The target was a NIPSNAP domain-containing protein from Hydrogenophaga sp.

Target sequence: MIAFVRVAGVKPGKTGAALAFAKEMATYFKETQKRELEVLLPIGGAVQRVAWSARYNDLTELESVMNKLTSDPKYWELVNSASDNFIPGSFHDAIWKTV

Starting nanobody, numbered sequentially along its chain: QVQLQESGGGLVQAGGSLRLSCAASGRSLSNRPMGWYRQAPGKERELVATIVSNGVTLYADSVRGRFTIARDNAKNTVYLQMNSLNPEDTAVYYCNANEEERLFSPIETYWGQGTQVTVSS

This is the structural model for those sequences.
Amino acid sequence: MIAFVRVAGVKPGKTGAALAFAKEMATYFKETQKRELEVLLPIGGAVQRVAWSARYNDLTELESVMNKLTSDPKYWELVNSASDNFIPGSFHDAIWKTV
Amino acid sequence: QVQLQESGGGLVQAGGSLRLSCAASGRSLSNRPMGWYRQAPGKERELVATIVSNGVTLYADSVRGRFTIARDNAKNTVYLQMNSLNPEDTAVYYCNANEEERLFSPIETYWGQGTQVTVSS
């Protein structure tokens, strides 16, 4: 199994808007990809962040899903609607293998 | 590192046409998501039109059939042809682009400074 995690830094005062967007993205993801996207908030360590996590069978499935998202204009409309809530350059992706 | 520069805004009478241009510099945005948003005074910024890597477009319902987005990859430029303008199209128009080119690269979102479009009755 592959675990994909995306983390983004949230601007001061924007946590509520960032979380609302994160939930909207999770709904969009479930509707278009028929899979769950978990929304995560920090409870320790570095704060003022939001994260998304999903599981995939392998890298081929991950790439297929990502290509579908990035080819959908609605995906980019969602991303752009919330861009002002996040610190520029703060998006970081990590890909893990479960054992 | 990408900069977006809008041009082609101005004052036009209702029923008229304008063509907006957005030139990107710093890096080629060939086949990247690019688009146009607009913001009228006291309102939130809203989608006007977007074009993505496979050429698929999305238009706001309020502009469908009147506005056309087009891309010139050789000039690193996106255009918005606006026809049959009405006073409700009056807004600042912003160019937008995104990168999510590589699986391990962060999402990058770019905005221009905007160009004013004013449609008089």

All structures and effects on binding described here were computed, not measured.

With L58Y and E100F made in the binder, predicted binding to the target went down, and the starting design remained the parent. In CDR2, Tyr58 lay against target Pro73 as leucine had. In CDR3, Glu100 had formed a salt bridge with target Arg6 and a hydrogen bond with Tyr75, despite the nearby negative charge of Asp93. Phenylalanine could form neither, although it kept a contact with target Trp76 and reached Thr70. Either mutation could have caused the decline.

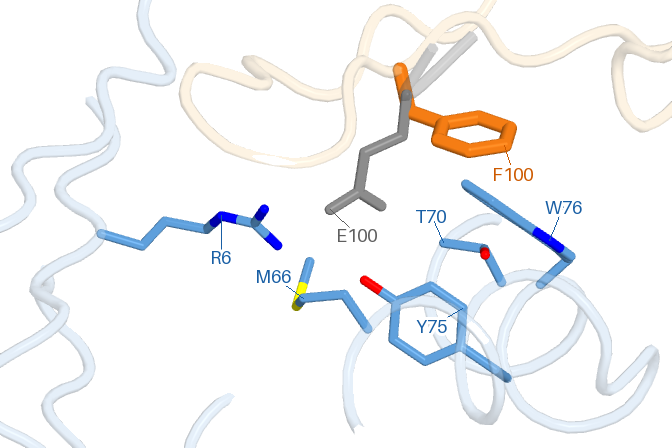
E100F beside target Arg6, Tyr75 and Trp76, with the old side chain in gray, the new one in orange and the target's residues in blue. The close-ups each come from a single predicted structure, whose polar contacts are dashed; the text goes by what most predictions agree on, which may be fewer bonds.

The next mutant carried P33Y and L58S, and was predicted to be a far looser binder than the parent. Pro33 in CDR1 had rested on target Trp76, and Leu58 on Pro73. The mutant could not be placed reliably on the target, so its contacts were unknown. A bulky ring at one site and a small polar group at the other may have spoiled the fit.

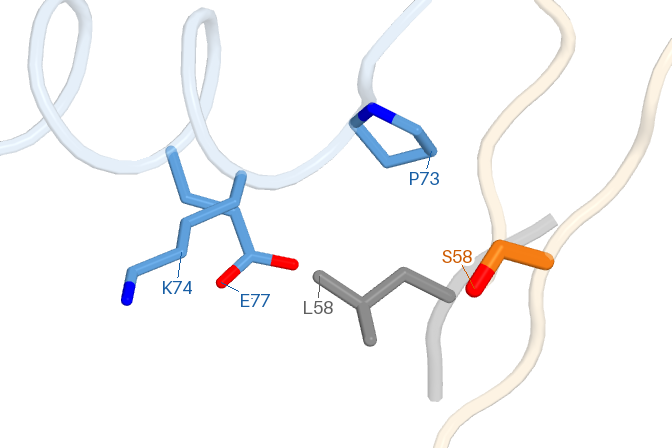
L58S near target Pro73, Lys74 and Glu77.

When V52A, N98D, S105V and T109S were introduced, binding was predicted to weaken greatly. No dependable binding mode emerged. In the parent, Val52 had covered target Ser71 and Pro73, Asn98 had touched Trp76 and hydrogen-bonded to Asn80, Ser105 had grazed Asp93, and Thr109 had met Ser83. Trimming side chains and replacing an amide with a charged carboxylate were both plausible liabilities.

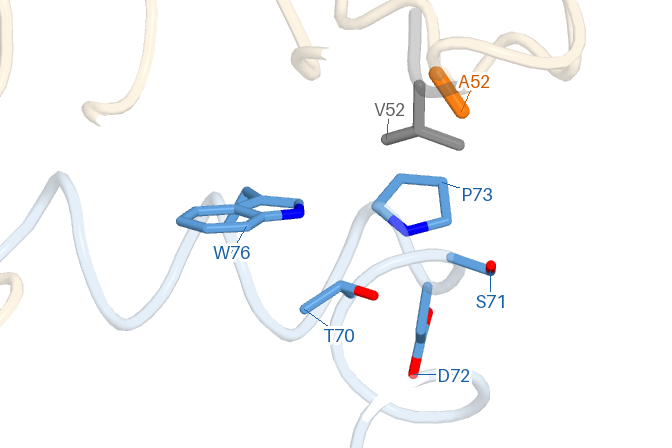
V52A near target Ser71 and Pro73, with the mutant laid onto the parent's pose.

Given L103I, the expected binding was essentially unaltered, and the parent was kept. Leu103 in CDR3 had bridged Leu62 on a target helix and Ile95 on a strand. Isoleucine, equally hydrophobic but branched closer to the backbone, retained only Ile95. The contact with Leu62 apparently contributed little in this setting.

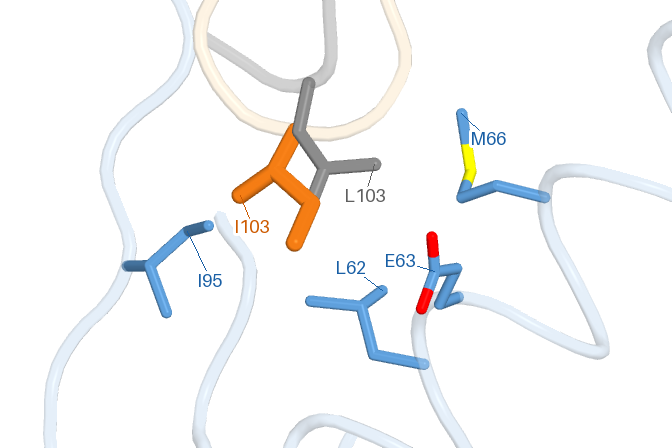
L103I beside target Leu62 and Ile95.

T50L, V52S, S53F and L58V in the binder's CDR2 sharply weakened predicted binding. Thr50, Val52 and Leu58 had all gathered around target Pro73, while Ser53 had only brushed Thr70 and Ser71. The mutant's position was too uncertain for new contacts to be assigned. A proline ring is recognized largely by shape, and reshaping so much of its cradle may have undone that match.

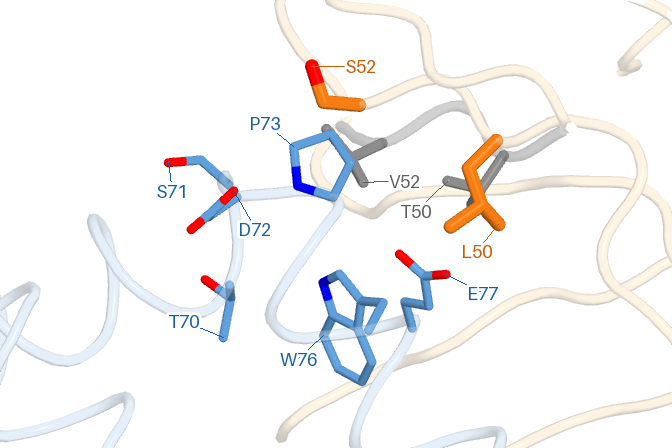
V52S and T50L near target Ser71, Pro73 and Glu77.

With P106F and I107V made in CDR3, predicted binding stayed put, and neither mutation was retained. Pro106 had lain against target Phe91, and Ile107 against Arg6. The larger Phe106 hardly reached Phe91, but Val107 now met that ring. One nonpolar contact seems to have stood in for another.

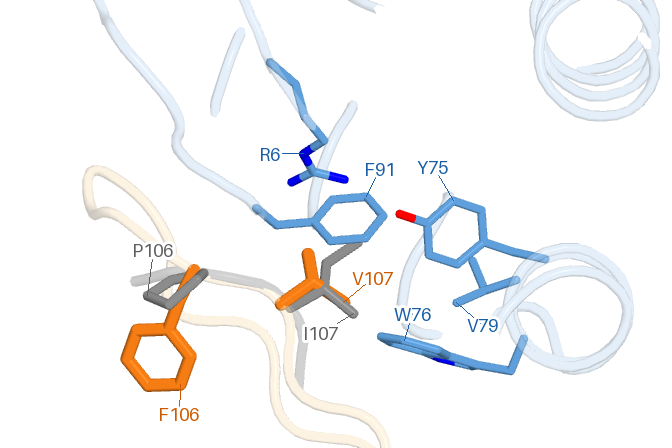
I107V and P106F near target Arg6 and Phe91.

The mutant combining L58Y and T109P was predicted to bind far more loosely than the parent. Leu58 had contacted target Pro73, and Thr109 had contacted Ser83, but no trustworthy arrangement was found for the mutant. Tyr58 had allowed a defined complex earlier, which cast suspicion on Pro109. Proline restricts the backbone and lacks an amide hydrogen, so it may have distorted the end of CDR3.

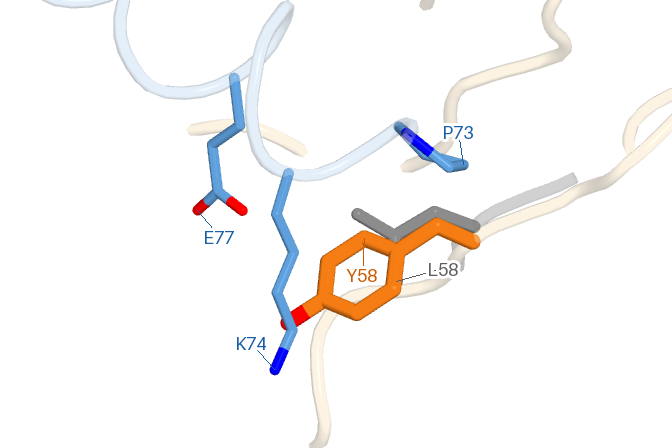
L58Y near target Pro73, Lys74 and Glu77.

When V56W alone was introduced, binding was predicted to weaken. Tryptophan touched target Pro73 just as valine had, and the binder's Leu58 gained a contact with Glu77. These contacts did not explain the loss, although the large indole found no new partner, suggesting that this part of CDR2 had little use for bulk.

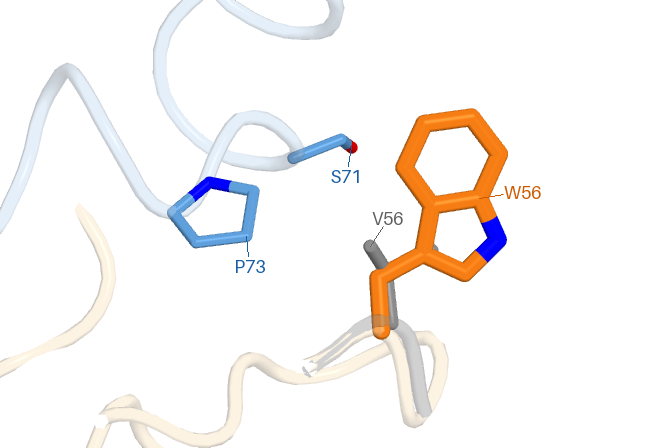
V56W beside target Ser71 and Pro73.

Given N98T and I107F, the expected binding was greatly diminished. Thr98 preserved both the contact with target Trp76 and the hydrogen bond to Asn80. Phe107 abandoned Arg6 for Trp76, and the binder's framework Tyr37 no longer nestled against Asn80. Crowding near Trp76 may have disturbed the fit, but the two mutations could not be judged separately.

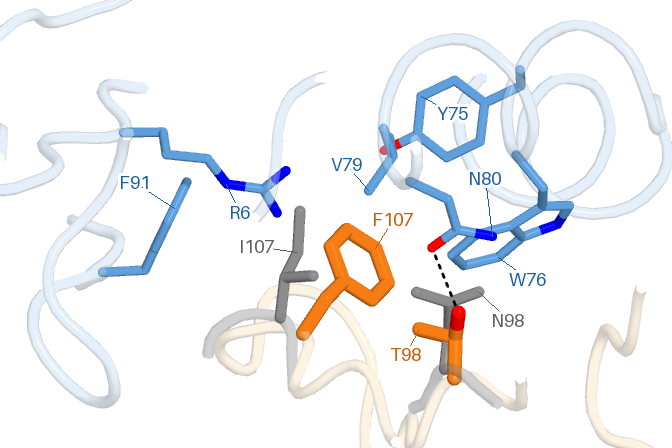
I107F and N98T near target Arg6, Trp76 and Asn80.

T50I, V52I, P106F and I107V together weakened predicted binding. Ile50 shifted from target Pro73 to Glu77, while Ile52 added Asp72 to the Ser71 and Pro73 contacts of valine. Phe106 and Val107 only skimmed the target, and the binder's Arg102 gained a salt bridge with Glu63. Because P106F and I107V had been neutral as a pair, the CDR2 mutations were the likelier cause, perhaps through a poorer fit around Pro73.

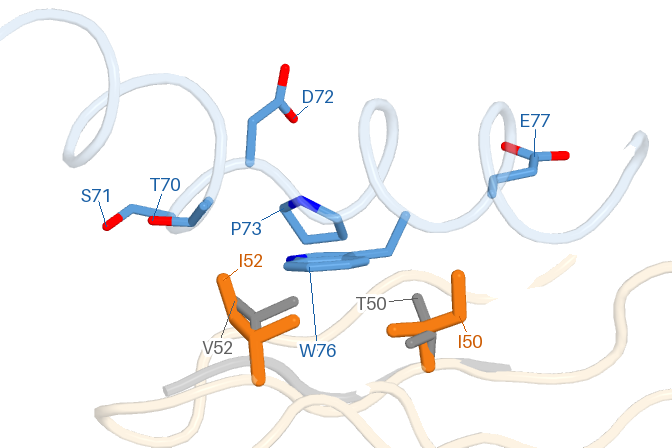
V52I and T50I near target Asp72, Pro73 and Glu77.

With E100V, F104G, P106V and I107L made in CDR3, predicted binding held level, and the parent was again kept. Val100 retained target Trp76 but lost glutamate's bonds to Arg6 and Tyr75. Gly104 gave up Ile95, Val106 moved from Phe91 to Trp76, and Leu107 left Arg6 to graze Gly89. In return, the binder's Arg102 and Leu103 engaged Glu63, and Ser105 hydrogen-bonded to Asp93. The loop appeared able to trade one set of contacts for another.

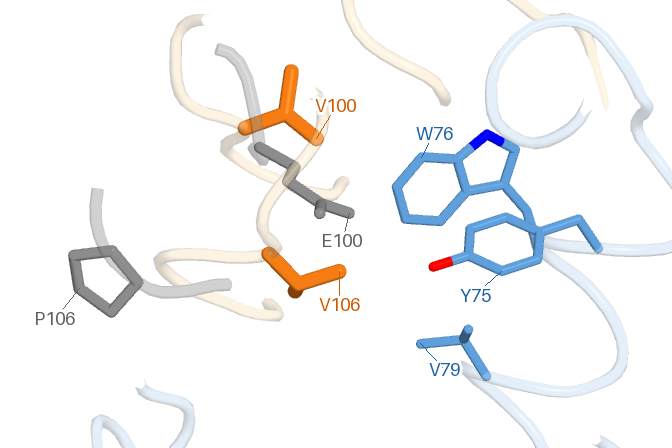
P106V and E100V near target Tyr75, Trp76 and Val79, with the parent laid onto the mutant's pose.

The mutant bearing V52P and E100Y was predicted to be a much looser binder than the parent. Pro52 kept target Pro73 but lost Ser71, and the binder's Val56 also came away from Pro73. Tyr100 exchanged the bonds to Arg6 and Tyr75 for a hydrogen bond to Thr70 while staying against Trp76, and Arg102 paired with Glu63. Since the tyrosine found partners, disruption of CDR2 by proline was a reasonable, though untested, explanation.

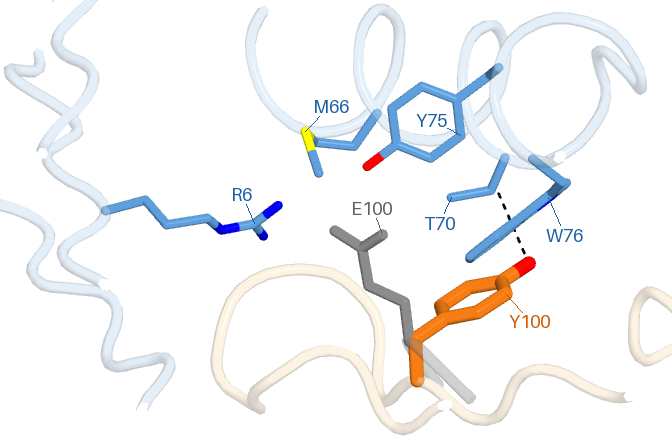
E100Y among target Arg6, Thr70, Tyr75 and Trp76.

When L103F and T109W were introduced, binding was predicted to improve, and this mutant became the parent. Phe103 kept target Leu62 and Ile95 and added Glu63. Where Thr109 had touched only Ser83, tryptophan spread across Val79, Asn80, Ser83, Phe86 and Phe91, hydrogen-bonding to Asn80 and the backbone of Val79. The binder's Arg45 gained a hydrogen bond to Ser83, while Pro106 lost Phe91. An indole offers a broad nonpolar face and a hydrogen-bond donor, which would suit this mixed surface, although the credit belonged to the pair.

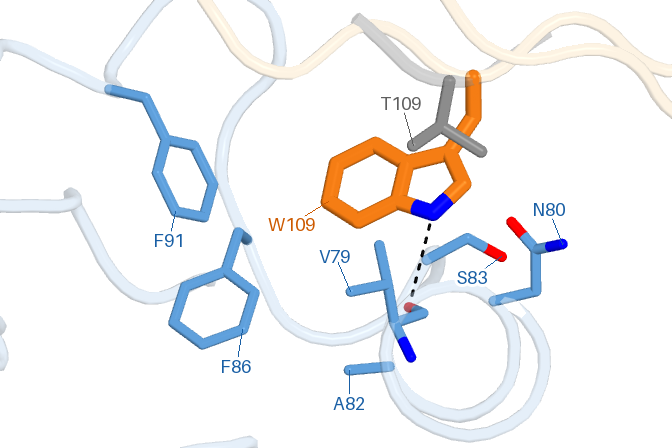
T109W against target Val79, Asn80, Ser83, Phe86 and Phe91.

Given V56A, E100Y, F104G and S105R, the expected binding was improved, and all four were carried forward. Ala56 still reached target Pro73. Glu100 had no stable partner in the current parent, so tyrosine could settle against Thr70 and Trp76 with little to give up. Gly104 lost Ile95 but hydrogen-bonded through its backbone to Tyr75. Where Ser105 had only brushed Asp93, arginine stretched along target Arg6, Phe91, His92 and Asp93 and bonded to the Phe91 backbone.

The binder's Phe103 also gained Met66 and a backbone hydrogen bond to Arg6, and Pro106 recovered Phe91 as Ile107 withdrew from Arg6 and Phe91. Glycine's flexibility may have let the loop lie closer to the target's strands, but no mutation was tested alone.

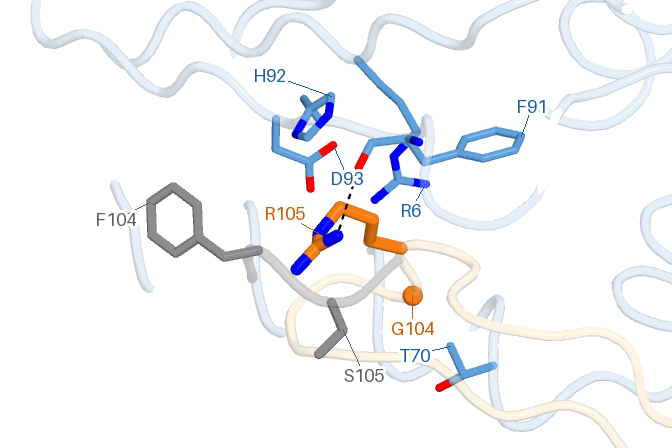
S105R and F104G near target Arg6, Phe91, His92 and Asp93, with the parent laid onto the mutant's pose.

R32D in CDR1 strengthened predicted binding and was kept in the new parent. Neither arginine nor aspartate made a lasting contact with the target, so the contacts offered no explanation. The charge reversal might have acted at a distance or altered the loop's conformation.

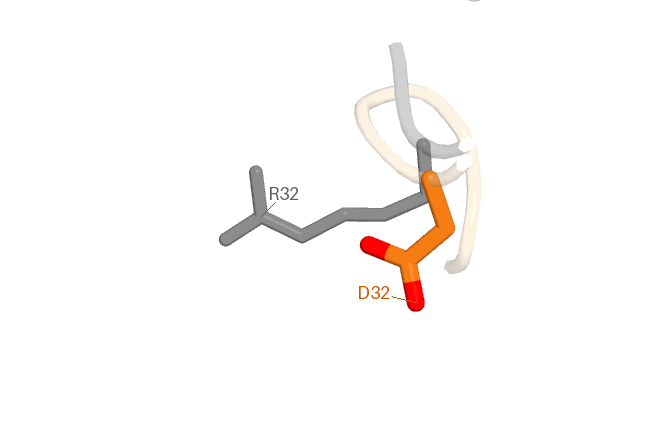
R32D, with no target residue close enough to be drawn.

With P33K, L58F, N98M and W109F made in the binder, predicted binding fell steeply. Lys33 still met target Trp76, but Phe58 kept only Pro73, whereas leucine had by now also reached Lys74 and Glu77. Met98 added Val79 but lost its hydrogen bond to Asn80. Phe109, lacking the indole nitrogen, lost the bonds to Val79 and Asn80 as well as the contact with Phe91. Other contacts shifted too, including a new backbone bond from the binder's Ile107 to Gly89, but the lost polar pairing around Asn80 was a plausible part of the cost.

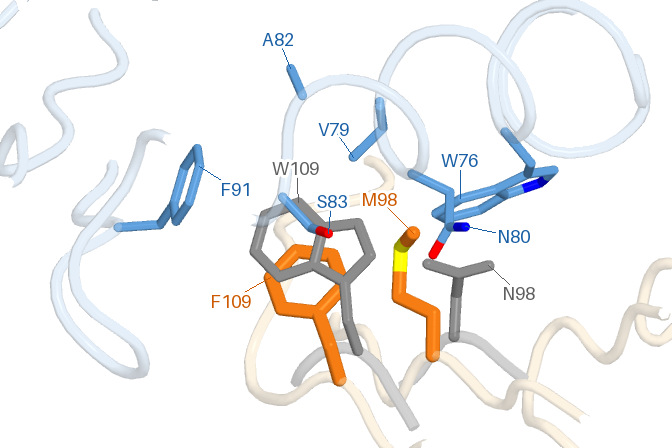
W109F and N98M near target Trp76, Val79, Asn80 and Phe91.

The single mutant P33V was predicted to be a looser binder than the parent. Valine touched target Trp76 as proline had, yet the losses appeared elsewhere. The binder's Arg45 lost its bond to Ser83, Tyr100 left Thr70, and Trp109 lost its bond to the Val79 backbone. The rigid proline ring may therefore have helped to seat the whole binder.

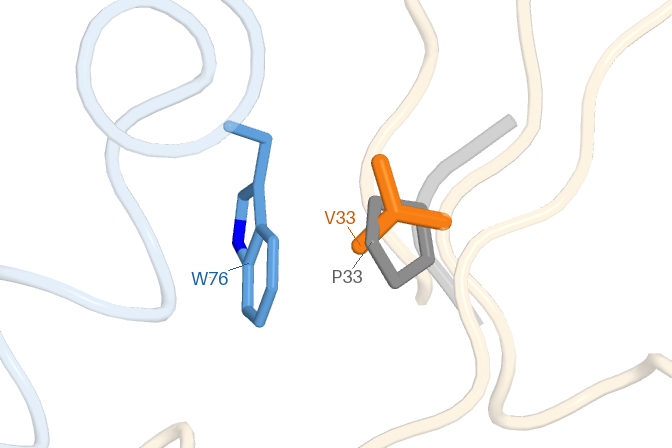
P33V beside target Trp76.

When P33V, N96S, R102K and E108D were introduced, binding was predicted to weaken greatly. Val33 stayed on target Trp76, and the binder again lost its Arg45 bond to Ser83 and its Tyr100 contact with Thr70. Lys102 preserved the salt bridge with Glu63, and Asp108, like glutamate, only grazed Pro88. The shorter Ser96, however, lost the hydrogen bond to Asn80. This may explain why the decline exceeded that of P33V alone, despite a new backbone bond from Ile107 to target Gly89.

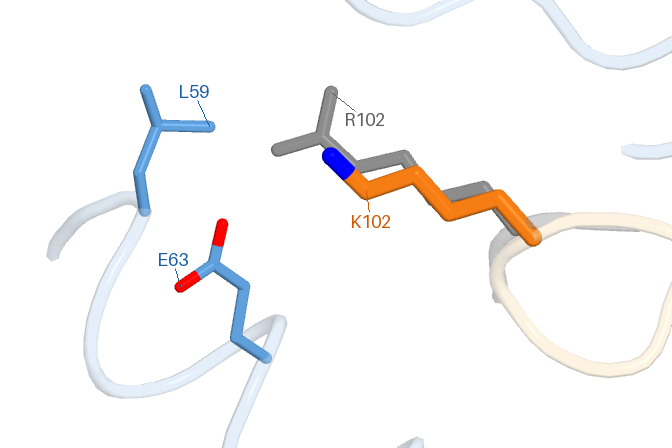
R102K near target Leu59 and Glu63.

Given T57I, N98Q, G104P and I107L, the expected binding was much diminished. Ile57 remained as marginal to target Pro73 as threonine had been, and the longer Gln98 kept Trp76 but lost the bond to Asn80. Pro104 touched Met66 but forfeited the backbone hydrogen bonds that glycine had been making to Arg6 and Tyr75. Leu107 moved in against Arg6, Val79 and Phe91, while the binder's Arg105 left Arg6, Phe103 left Glu63 and Arg45 lost its bond to Ser83. The added nonpolar contacts apparently could not replace what was lost.

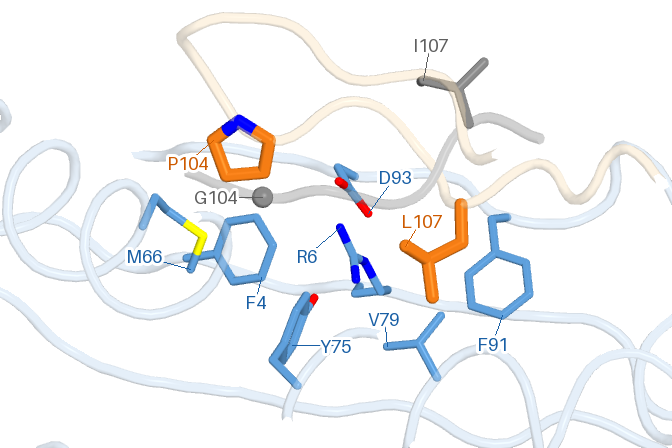
G104P and I107L near target Arg6, Met66, Tyr75 and Phe91, with the parent laid onto the mutant's pose.

The best design overall carried R32D, V56A, E100Y, L103F, F104G, S105R and T109W. Its modelled interface was well defined, and it was predicted to bind far better than the starting nanobody.

Final sequence: QVQLQESGGGLVQAGGSLRLSCAASGRSLSNDPMGWYRQAPGKERELVATIVSNGATLYADSVRGRFTIARDNAKNTVYLQMNSLNPEDTAVYYCNANEYERFGRPIEWYWGQGTQVTVSS

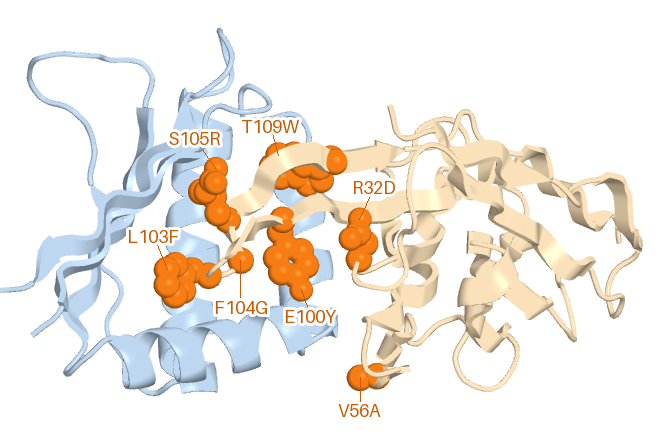
The final complex, with the target in pale blue, the binder in pale orange and the side chains that differ from the start as orange spheres.

The predictions favored a binder that gripped the target helix bearing Pro73, Trp76 and Asn80 while laying CDR3 across the nearby strands. Target Pro73 suited the compact side chains of Thr50, Val52, Ala56 and Leu58, and Trp76 suited Pro33 and Tyr100. Target Asn80 called for hydrogen-bonding partners of the right reach, supplied by Tyr37, Asn96, Asn98 and Trp109.

In CDR3, the favored combinations placed an aromatic ring at 103 among target Phe4, Leu59, Leu62, Met66 and Ile95, and a tryptophan at 109 over Val79, Ser83 and Phe91. They also included a positive charge at 102 facing Glu63, glycine at 104 with its backbone bonded to Arg6 and Tyr75, and a long arginine at 105 along Phe91 to Asp93. Away from the contacts, aspartate was preferred to arginine at 32 for reasons that remained unclear.

The predictions disfavored tryptophan at 56 and valine at 33, each tested alone. On the weaker evidence of combined mutations, they also argued against extensive reshaping of CDR2, replacing Asn96 or Asn98, and putting proline at 52, 104 or 109.